# Nanobody substitutions against a bacterial RelE/ParE family toxin

The target is a type II toxin-antitoxin system RelE/ParE family toxin.

Target sequence: MSRAYEVEFELSAMKALRRIRRADQQRILRAAHALGDDPRPDGCKKLTGAEGYRVRVGNYRIVYLVEDAVRIVTVTRIGHRREVYDR

Starting nanobody (the binder, numbered sequentially): QVQLQESGGGLVQAGDSLRLSCTTSGSTDNILGMGWFRQAPGEEREFGASIFIGGYTIYADSVKGRFTISRDNAKNTVYLQMNSLKAEDTAVYYCAAELARLSSGVRSERYWGQGTQVTVSS

Structure prediction before any mutation:
């Protein structure tokens, strides 16, 4: 089964991912790579005032860009739903 | 500047097992995942398996159930355990490192090893 889009991560998103517990890392990575098959899945939301989309994975959000012409999804940010813990 | 060193290829019989190794060195901090691709003569390089930070793995359908990718972080080494080999698995196997994008507008870098030949005879 081949992916329709390549999935890439910006360095800041990868660094955020490294600080997240392993079980949540796996769920987030599974969801991010699923964007390669369908970059606009049910439940995604277009960002307001910025380019890109977000999807929820448990208590986390994946923020990403879609470049349809070159078929690339870029994960730009991974953050906790409530950023009170992120100082 | 990531260097990849593959080993473990060879000539085996159908049904045999073989374990490939890939050791990384250099600037490894930005590596999101490691994987194995393969290329048979006259064909395009095809995805086989990848392992990402956190232990998440992806397999191509053609190898799922027969191949297992794993990682030893202490040795900076990724392994591909290949069981129940078939003639169709004959190919040059390439280790690949997928790095995160360093900045907006720059594509992520993918580094390749030199390849190791796996030949499966009947």
């Amino acid at each position: 089964m081949s992916r329709a889009y390549e999935v890439e991560f910006e360095l800041s998103a990868m660094k955020a991912l490294r600080r997240i517990r392993r079980a949540d890392q796996q769920r987030i990575l599974r969801a991010a790579h699923a964007l390669g098959d369908d970059p606009r899945p049910d439940g995604c939301k277009k960002l307001t005032g910025a380019e890109g989309y977000r999807v929820r994975v448990g208590n986390y959000r994946i923020v990403y860009l879609v470049e349809d012409a070159v078929r690339i999804v870029t994960v730009t940010r991974i953050g906790h739903r409530r950023e009170v813990y992120d100082r | 500047q990531v260097q990849l060193q593959e080993s473990g290829g060879g000539l085996v019989q159908a049904g045999d097992s073989l374990r490939l190794s890939c050791t990384t060195s250099g600037s490894t901090d930005n590596i999101l995942g490691m994987g194995w691709f393969r290329q048979a003569p006259g064909e395009e390089r095809e995805f086989g398996a990848s392992i990402f930070i956190g232990g998440y793995t992806i397999y191509a359908d053609s190898v799922k159930g027969r191949f297992t990718i794993s990682r030893d972080n202490a040795k900076n080494t990724v392994y591909l355990q290949m069981n129940s080999l078939k003639a169709e698995d004959t190919a040059v196997y390439y280790c690949a490192a997928e790095l995160a994008r360093l900045s907006s507008g720059v594509r992520s870098e993918r580094y390749w090893g030199q390849g190791t030949q796996v030949t499966v005879s009947s």

All structures and effects on binding described here are computed predictions, not measurements.

## Step 1: I53->L + Y56->Q + S108->K

Bearing I53->L + Y56->Q + S108->K, the binder is predicted to bind far less strongly than the starting design, which remains the reference. Originally, CDR2 residues I53 and Y56 rest against the target's helical L17 and L29/R30, respectively, while S108 in CDR3 hydrogen-bonds to target strand residue E8. The variant cannot be placed reliably, and no single substitution can be blamed.

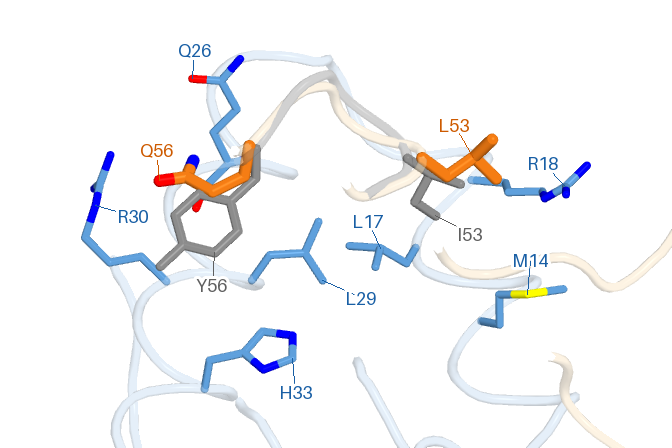
I53->L and Y56->Q overlaid on the reference pose near target L17, L29 and R30, with old side chains gray, new ones orange and target residues blue. These views use one predicted model apiece and draw its polar contacts as dashes; the text counts only contacts that most of the models share.

## Step 2: D29->P + G54->Y

The status of D29->P + G54->Y is a large drop in predicted affinity. In the reference, binder D29 (CDR1) and G54 (CDR2) make backbone hydrogen bonds to target R18 and Q26, respectively. The variant has no dependable pose. Proline restricts the backbone and tyrosine adds bulk where there was no side chain, so either could disturb these bonds.

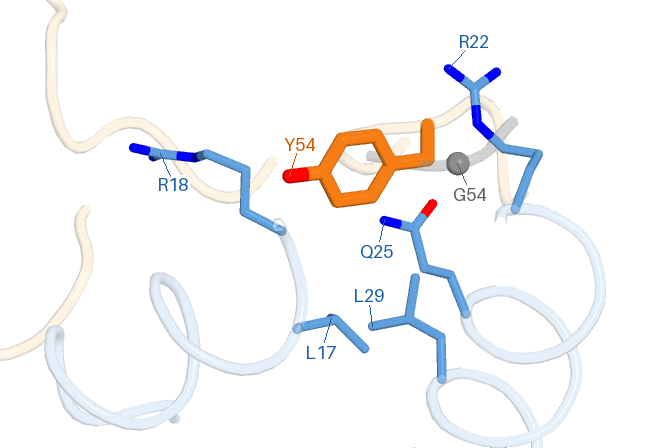
G54->Y with target L17, R18, R22, Q25 and L29.

## Step 3: F52->Y

The predicted binding outcome for F52->Y, with the reference as the point of comparison, is a gain. Either ring at this CDR2 position lies against target H33, and binder S108 loses its backbone hydrogen bond to target E8. The added hydroxyl may suit a polar histidine neighbor, but the contacts do not explain the gain. Y52 is carried forward.

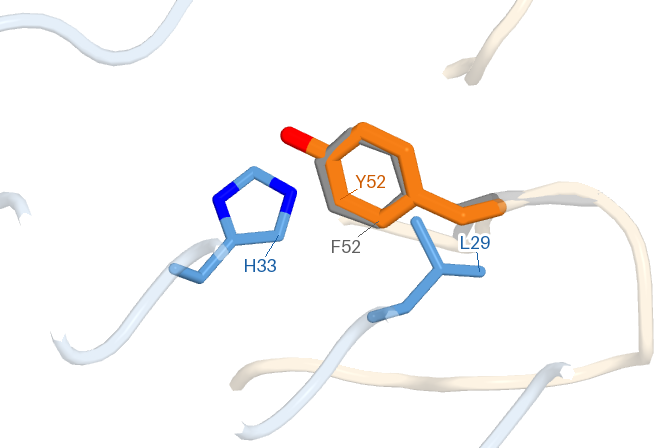
F52->Y with target L29 and H33.

## Step 4: N30->I

N30->I is evaluated for its effect on binding, and the prediction is strongly unfavorable. Binder N30 in CDR1 contacts target L11, an apparently natural partner for isoleucine, yet the variant finds no convincing placement. A beta-branched side chain might distort the loop, though no contacts are available to test this. N30 stays.

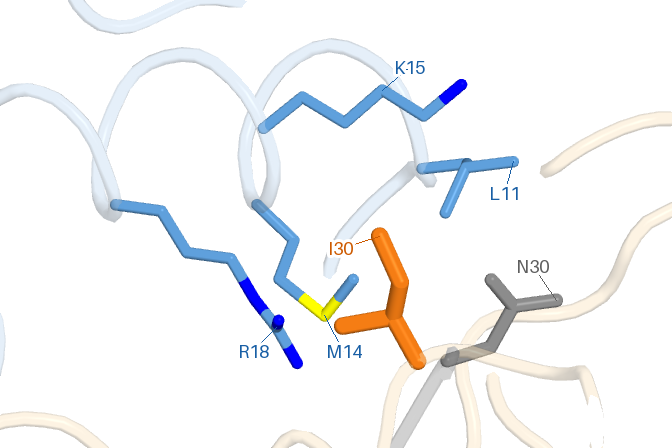
N30->I overlaid on the reference pose near target L11, M14, K15 and R18.

## Step 5: G55->D + G105->A

When G55->D + G105->A is modeled, the complex is greatly stabilized. Binder G55 in CDR2 only grazes target Q26, whereas D55 lies against target R22 and forms a salt bridge with it. Binder I53 gains contact with target M14 and Q25, and S108 recovers its backbone bond to target E8.

Neither glycine nor alanine at CDR3 position 105 steadily engages the target. The new charge pair is thus the likelier cause, although it is not tested alone. Both substitutions enter the reference.

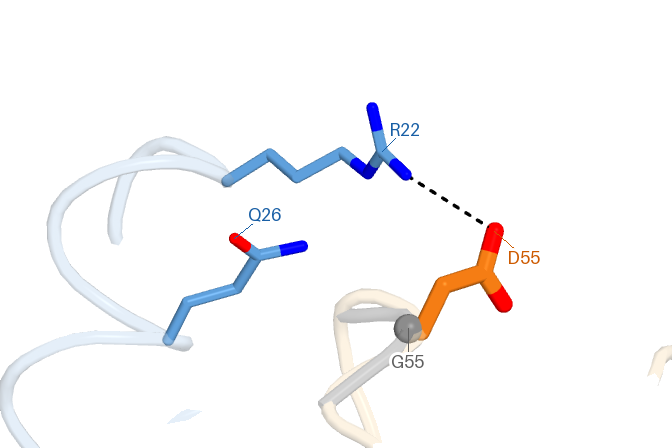
G55->D with target R22 and Q26.

## Step 6: S103->R

Applied to the reference, S103->R is predicted to be about binding-neutral and is not adopted. This CDR3 position has no persistent target contact with either residue. Binder R101 gains a salt bridge to target E10 but loses packing against E8 and F9, and binder G54 loses a backbone bond to target R22. These shifts may offset one another.

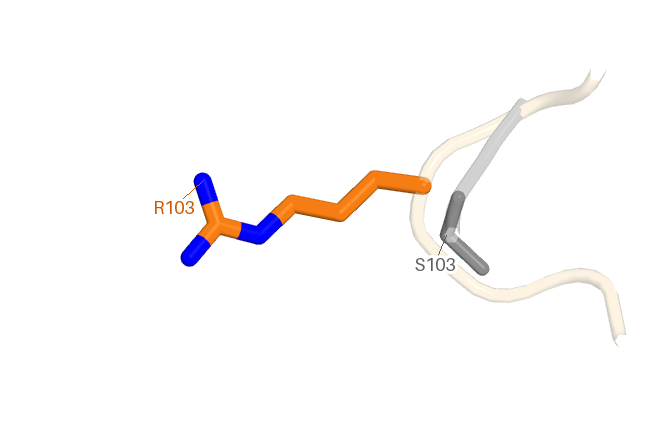
S103->R, with no target residue near enough to be drawn.

## Step 7: Y56->L + S104->G

Bearing Y56->L + S104->G, the binder is expected to bind less strongly, and the reference stands. Binder Y56 spans target Q26, L29 and R30, but the smaller leucine misses Q26. Glycine at CDR3 position 104 gives up a marginal contact with target E10. Binder I53 also loses target Q25, and R101 loses packing against target E8 and F9. Reduced helix coverage is a plausible cause.

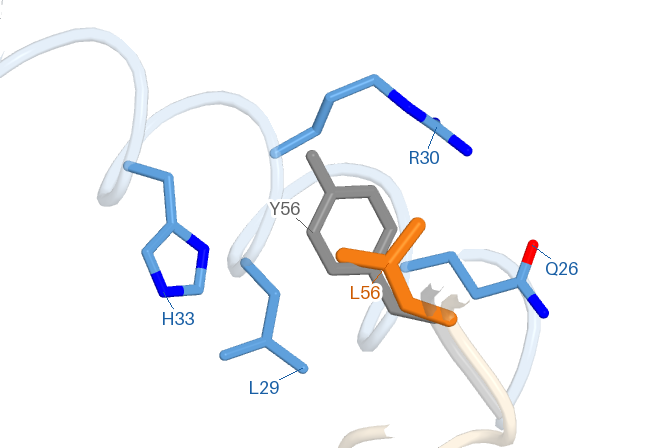
Y56->L with target Q26, L29, R30 and H33.

## Step 8: Y52->F + D55->G + I58->R

The status of Y52->F + D55->G + I58->R is a sharply diminished predicted affinity, so the set is discarded. CDR2 positions 52 and 58 still meet target H33. However, G55 cannot form the salt bridge to target R22, and binder I53 loses target M14 and Q25. The result fits a role for D55, but the variant also undoes the favorable Y52 and introduces a positive charge.

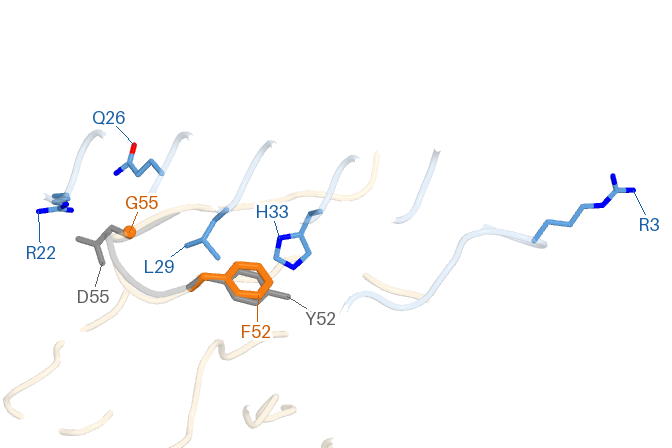
Y52->F and D55->G with target R22, Q26, L29 and H33.

## Step 9: L32->I + Y56->F

The predicted outcome for L32->I + Y56->F is a wash, leaving the reference unchanged. In CDR1, I32 preserves the hydrophobic contact of leucine with target F9 and M14. Binder F56 covers target Q26, L29 and R30 and also reaches H33, while I53 loses target M14. Barring compensation between the substitutions, the ring at position 56 appears to matter more than its hydroxyl.

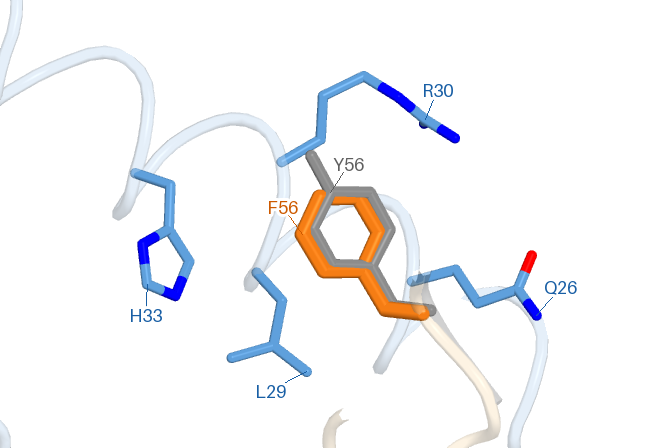
Y56->F with target Q26, L29, R30 and H33.

## Step 10: D55->I + R101->A

D55->I + R101->A is evaluated, and the computed effect on binding is strongly unfavorable. Binder I55 touches target R22, Q25 and Q26 but cannot pair charges. In CDR3, A101 keeps the backbone hydrogen bonds to target F9 and L11, yet loses arginine's packing, its salt bridge to E8 and its hydrogen bond to T74.

CDR2 also rearranges, gaining contacts with target L29 and H33 while I53 loses target M14 and Q25. The added packing apparently cannot replace the polar interactions, and neither substitution is kept.

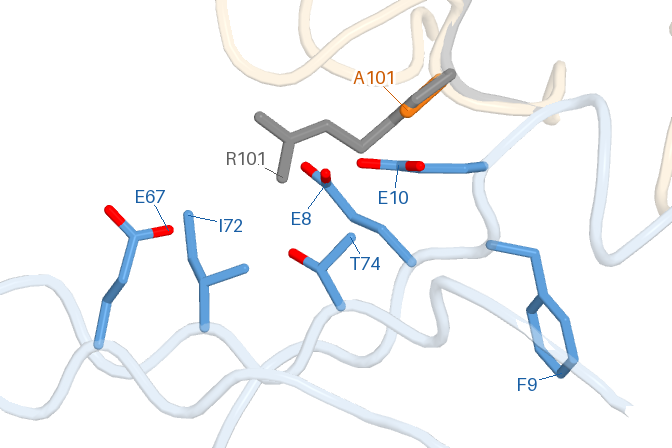
R101->A with target E8, F9, E10 and T74.

## Step 11: D29->S + S104->G + V106->R

When D29->S + S104->G + V106->R is modeled, the complex is stabilized. Binder S29 retains the backbone bond to target R18, and G104 drops a faint contact with target E10. In CDR3, R106 brushes target E8, whereas valine had no steady partner. Binder R101 loses packing against target E8 and F9, and S108 loses a hydrogen bond to E8.

Extra positive charge may suit this acidic strand, but the contacts offer no clear explanation. The substitutions are carried forward together.

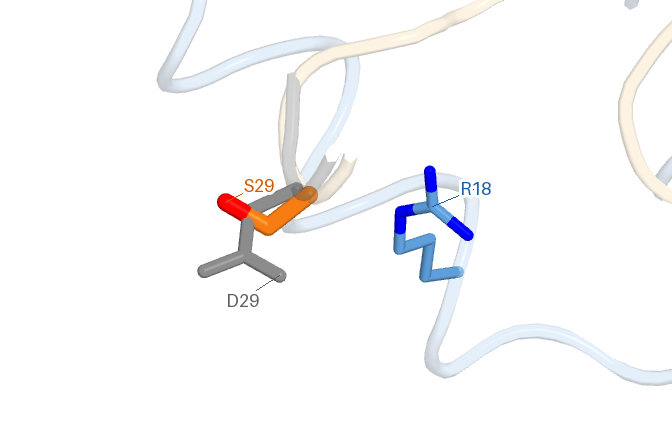
D29->S with target R18.

## Step 12: N30->H + I31->V

Applied to the reference, N30->H + I31->V is roughly binding-neutral in the prediction and is not retained. Binder H30 contacts target L11 as asparagine does, and V31 keeps the backbone bond to target R18. Given the result with isoleucine in step 4, position 30 may prefer a polar side chain without beta-branching.

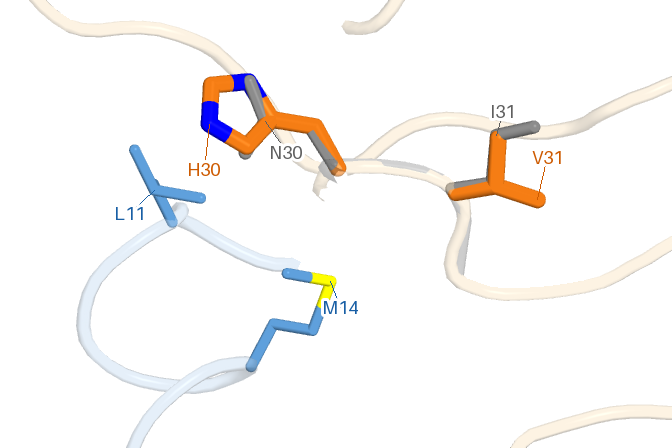
N30->H and I31->V with target L11 and M14.

## Step 13: D55->G + I58->R + L102->P

Bearing D55->G + I58->R + L102->P, the binder is predicted to bind less strongly, so the reference holds. The salt bridge from binder position 55 to target R22 disappears, and I53 again loses target M14 and Q25. Binder R58 still meets target H33 but sits near target R3, a potentially repulsive pairing.

In CDR3, P102 only skims target L11, as leucine does. Hydrogen bonds gained from binder Y52 to target H33 and from S108 to target E8 seem insufficient to compensate.

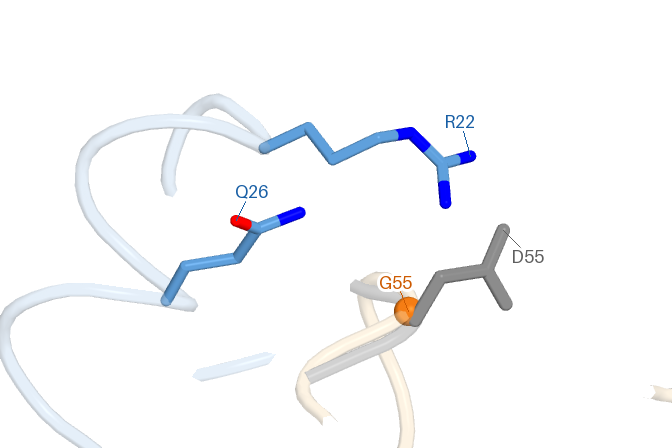
D55->G with target R22 and Q26.

## Step 14: S29->G + L32->Y + I53->M

The status of S29->G + L32->Y + I53->M is diminished predicted affinity, and the set is dropped. Binder G29 keeps the backbone bond to target R18, and Y32 keeps target F9 and M14 while hydrogen-bonding to the backbone of V7. Binder S108 and R110 regain polar contacts with target E8 and E6, respectively.

Binder M53 retains target L17, R18 and Q25 but loses M14. That contact also vanishes in the neutral step 9, so the contacts leave this loss largely unexplained.

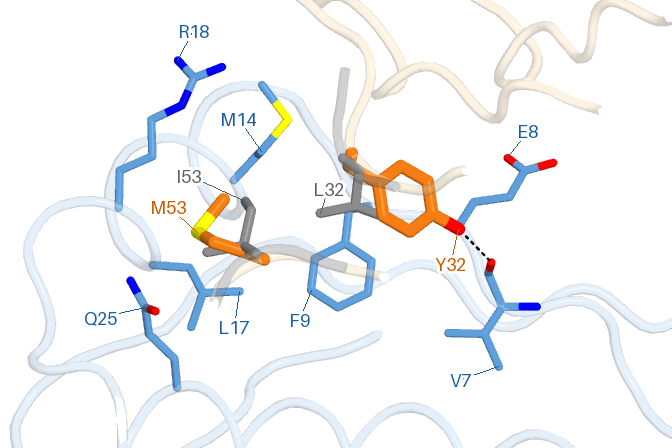
I53->M and L32->Y with target V7, F9, M14, L17, R18 and Q25.

## Step 15: G54->Q

The predicted binding outcome for G54->Q is a large loss against the reference. Binder Q54 keeps the backbone bond to target Q26 and adds packing and a hydrogen bond with Q25. However, its neighbor I53 loses target M14 and Q25, and D55 loses its salt bridge to target R22. A side chain here probably prevents CDR2 from seating closely, which would also fit step 2. G54 stays.

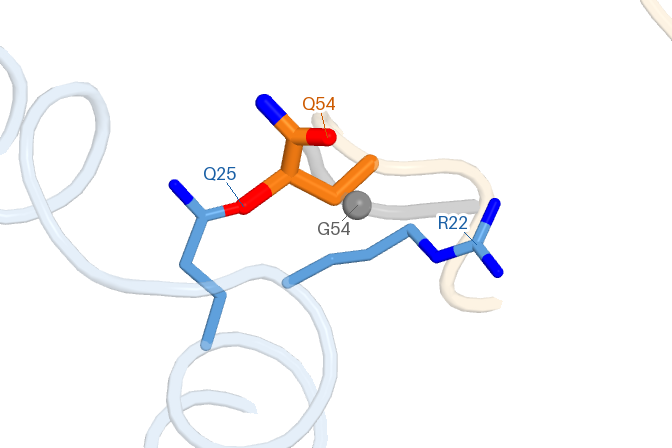
G54->Q with target R22 and Q25.

## Step 16: R101->Y

R101->Y is evaluated on its own, and the prediction for binding is strongly unfavorable. Binder Y101 preserves the backbone bonds to target F9 and L11 but loses the E8 salt bridge and all contact with T74. Binder R107 also loses its salt bridge to target E8, while L102 gains packing against target L11. As with alanine in step 10, backbone pairing appears insufficient without arginine's charge and reach. R101 is kept.

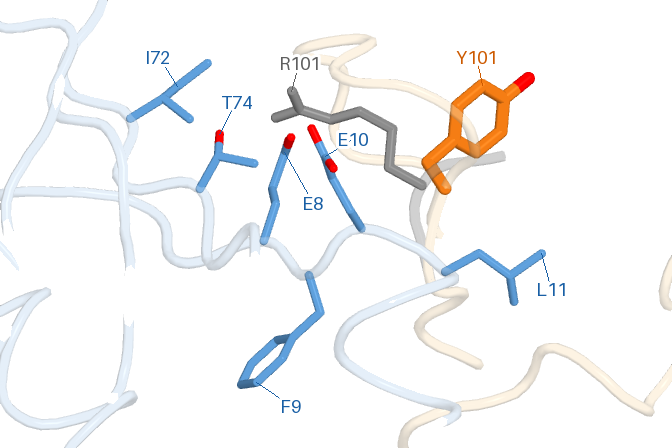
R101->Y with target E8, F9, L11 and T74.

## Step 17: Y56->L

When Y56->L is modeled alone, the complex is destabilized relative to the reference. Binder L56 again holds target L29 and R30 but misses Q26, with no other contact changes. This supports leucine as a cause of the loss in step 7. Since phenylalanine appears tolerated, the helix surface probably favors a broad aromatic ring. Y56 remains.

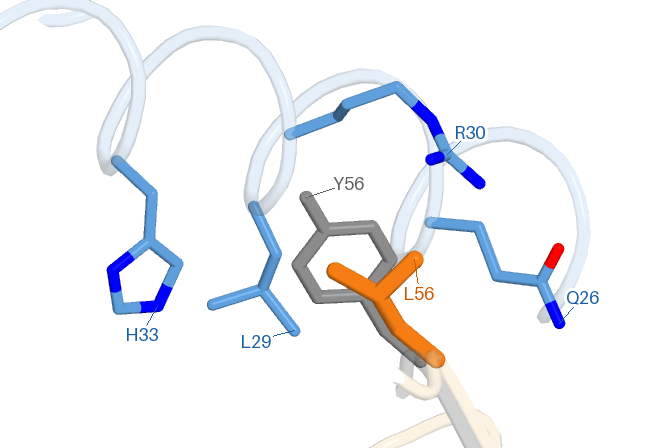
Y56->L with target Q26, L29, R30 and H33.

## Step 18: D55->R + Y56->H + R107->F

Applied to the reference, D55->R + Y56->H + R107->F is predicted to disfavor binding strongly and is set aside. No trustworthy pose emerges. Binder R55 would face target R22 with a like charge, and H56 offers the helix a smaller, more polar ring. In CDR3, R107 contacts target I72 and forms a salt bridge with E8, a pairing unavailable to phenylalanine. The individual contributions cannot be separated.

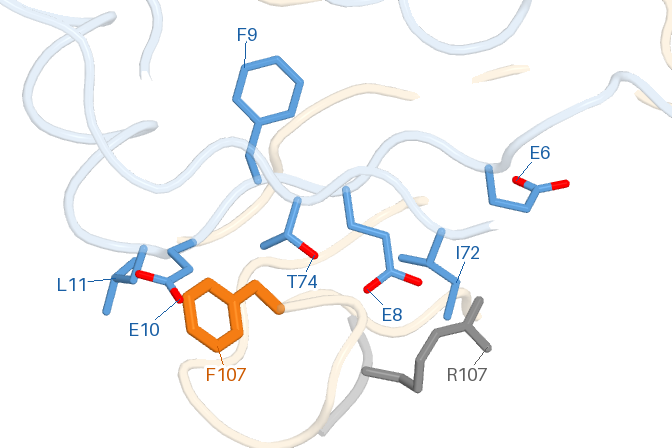
R107->F overlaid on the reference pose near target E6, E8, I72 and T74.

## Step 19: S108->N

Bearing S108->N, the binder is expected to bind less strongly, and serine is retained. Both residues lie against target E8 and bond to it through the backbone, so the contacts do not account for the loss. A small side chain may simply fit better here.

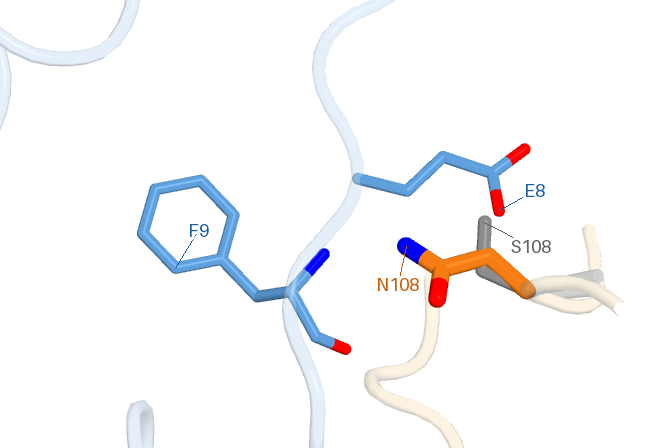
S108->N with target E8 and F9.

## Final design and the target's preferences

The best design is the reference from step 11, carrying D29->S + F52->Y + G55->D + S104->G + G105->A + V106->R. It is predicted to bind far better than the starting nanobody, with a confidently modeled interface.

Final sequence: QVQLQESGGGLVQAGDSLRLSCTTSGSTSNILGMGWFRQAPGEEREFGASIYIGDYTIYADSVKGRFTISRDNAKNTVYLQMNSLKAEDTAVYYCAAELARLSGARRSERYWGQGTQVTVSS

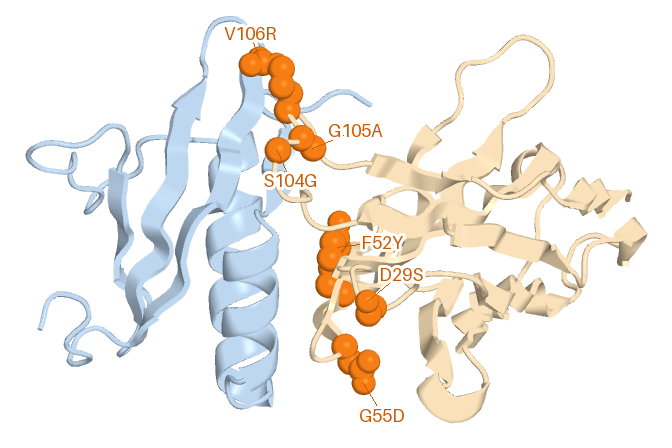
The final complex, with the target pale blue, the binder pale orange and side chains that differ from the start as orange spheres.

Along the target's helices, the predictions favor a close-fitting CDR2. It has isoleucine at 53 against target M14, L17, R18 and Q25, glycine at 54, and an aromatic ring at 56 across target Q26, L29 and R30. Tyrosine is preferred to phenylalanine at 52, beside target H33. Aspartate at 55 opposite target R22 also appears favored, although that position is never varied alone.

At the target's strands, the predictions favor arginine at binder position 101, pairing with E8 and hydrogen-bonding to T74. Binder R107 and the small S108 also engage target E8. CDR1 supplies backbone bonds to target R18 from positions 29 and 31, asparagine or histidine at 30 against target L11, and leucine or isoleucine at 32 against target F9 and M14.

The predictions argue against a bulky side chain at binder position 54, isoleucine at 30, leucine at 56, asparagine at 108 and replacement of R101. Arginine at 55 or 58 is suspect, though seen only in combinations. New contacts do not by themselves improve predicted binding, particularly when they come at the cost of the salt bridges to target R22 or E8.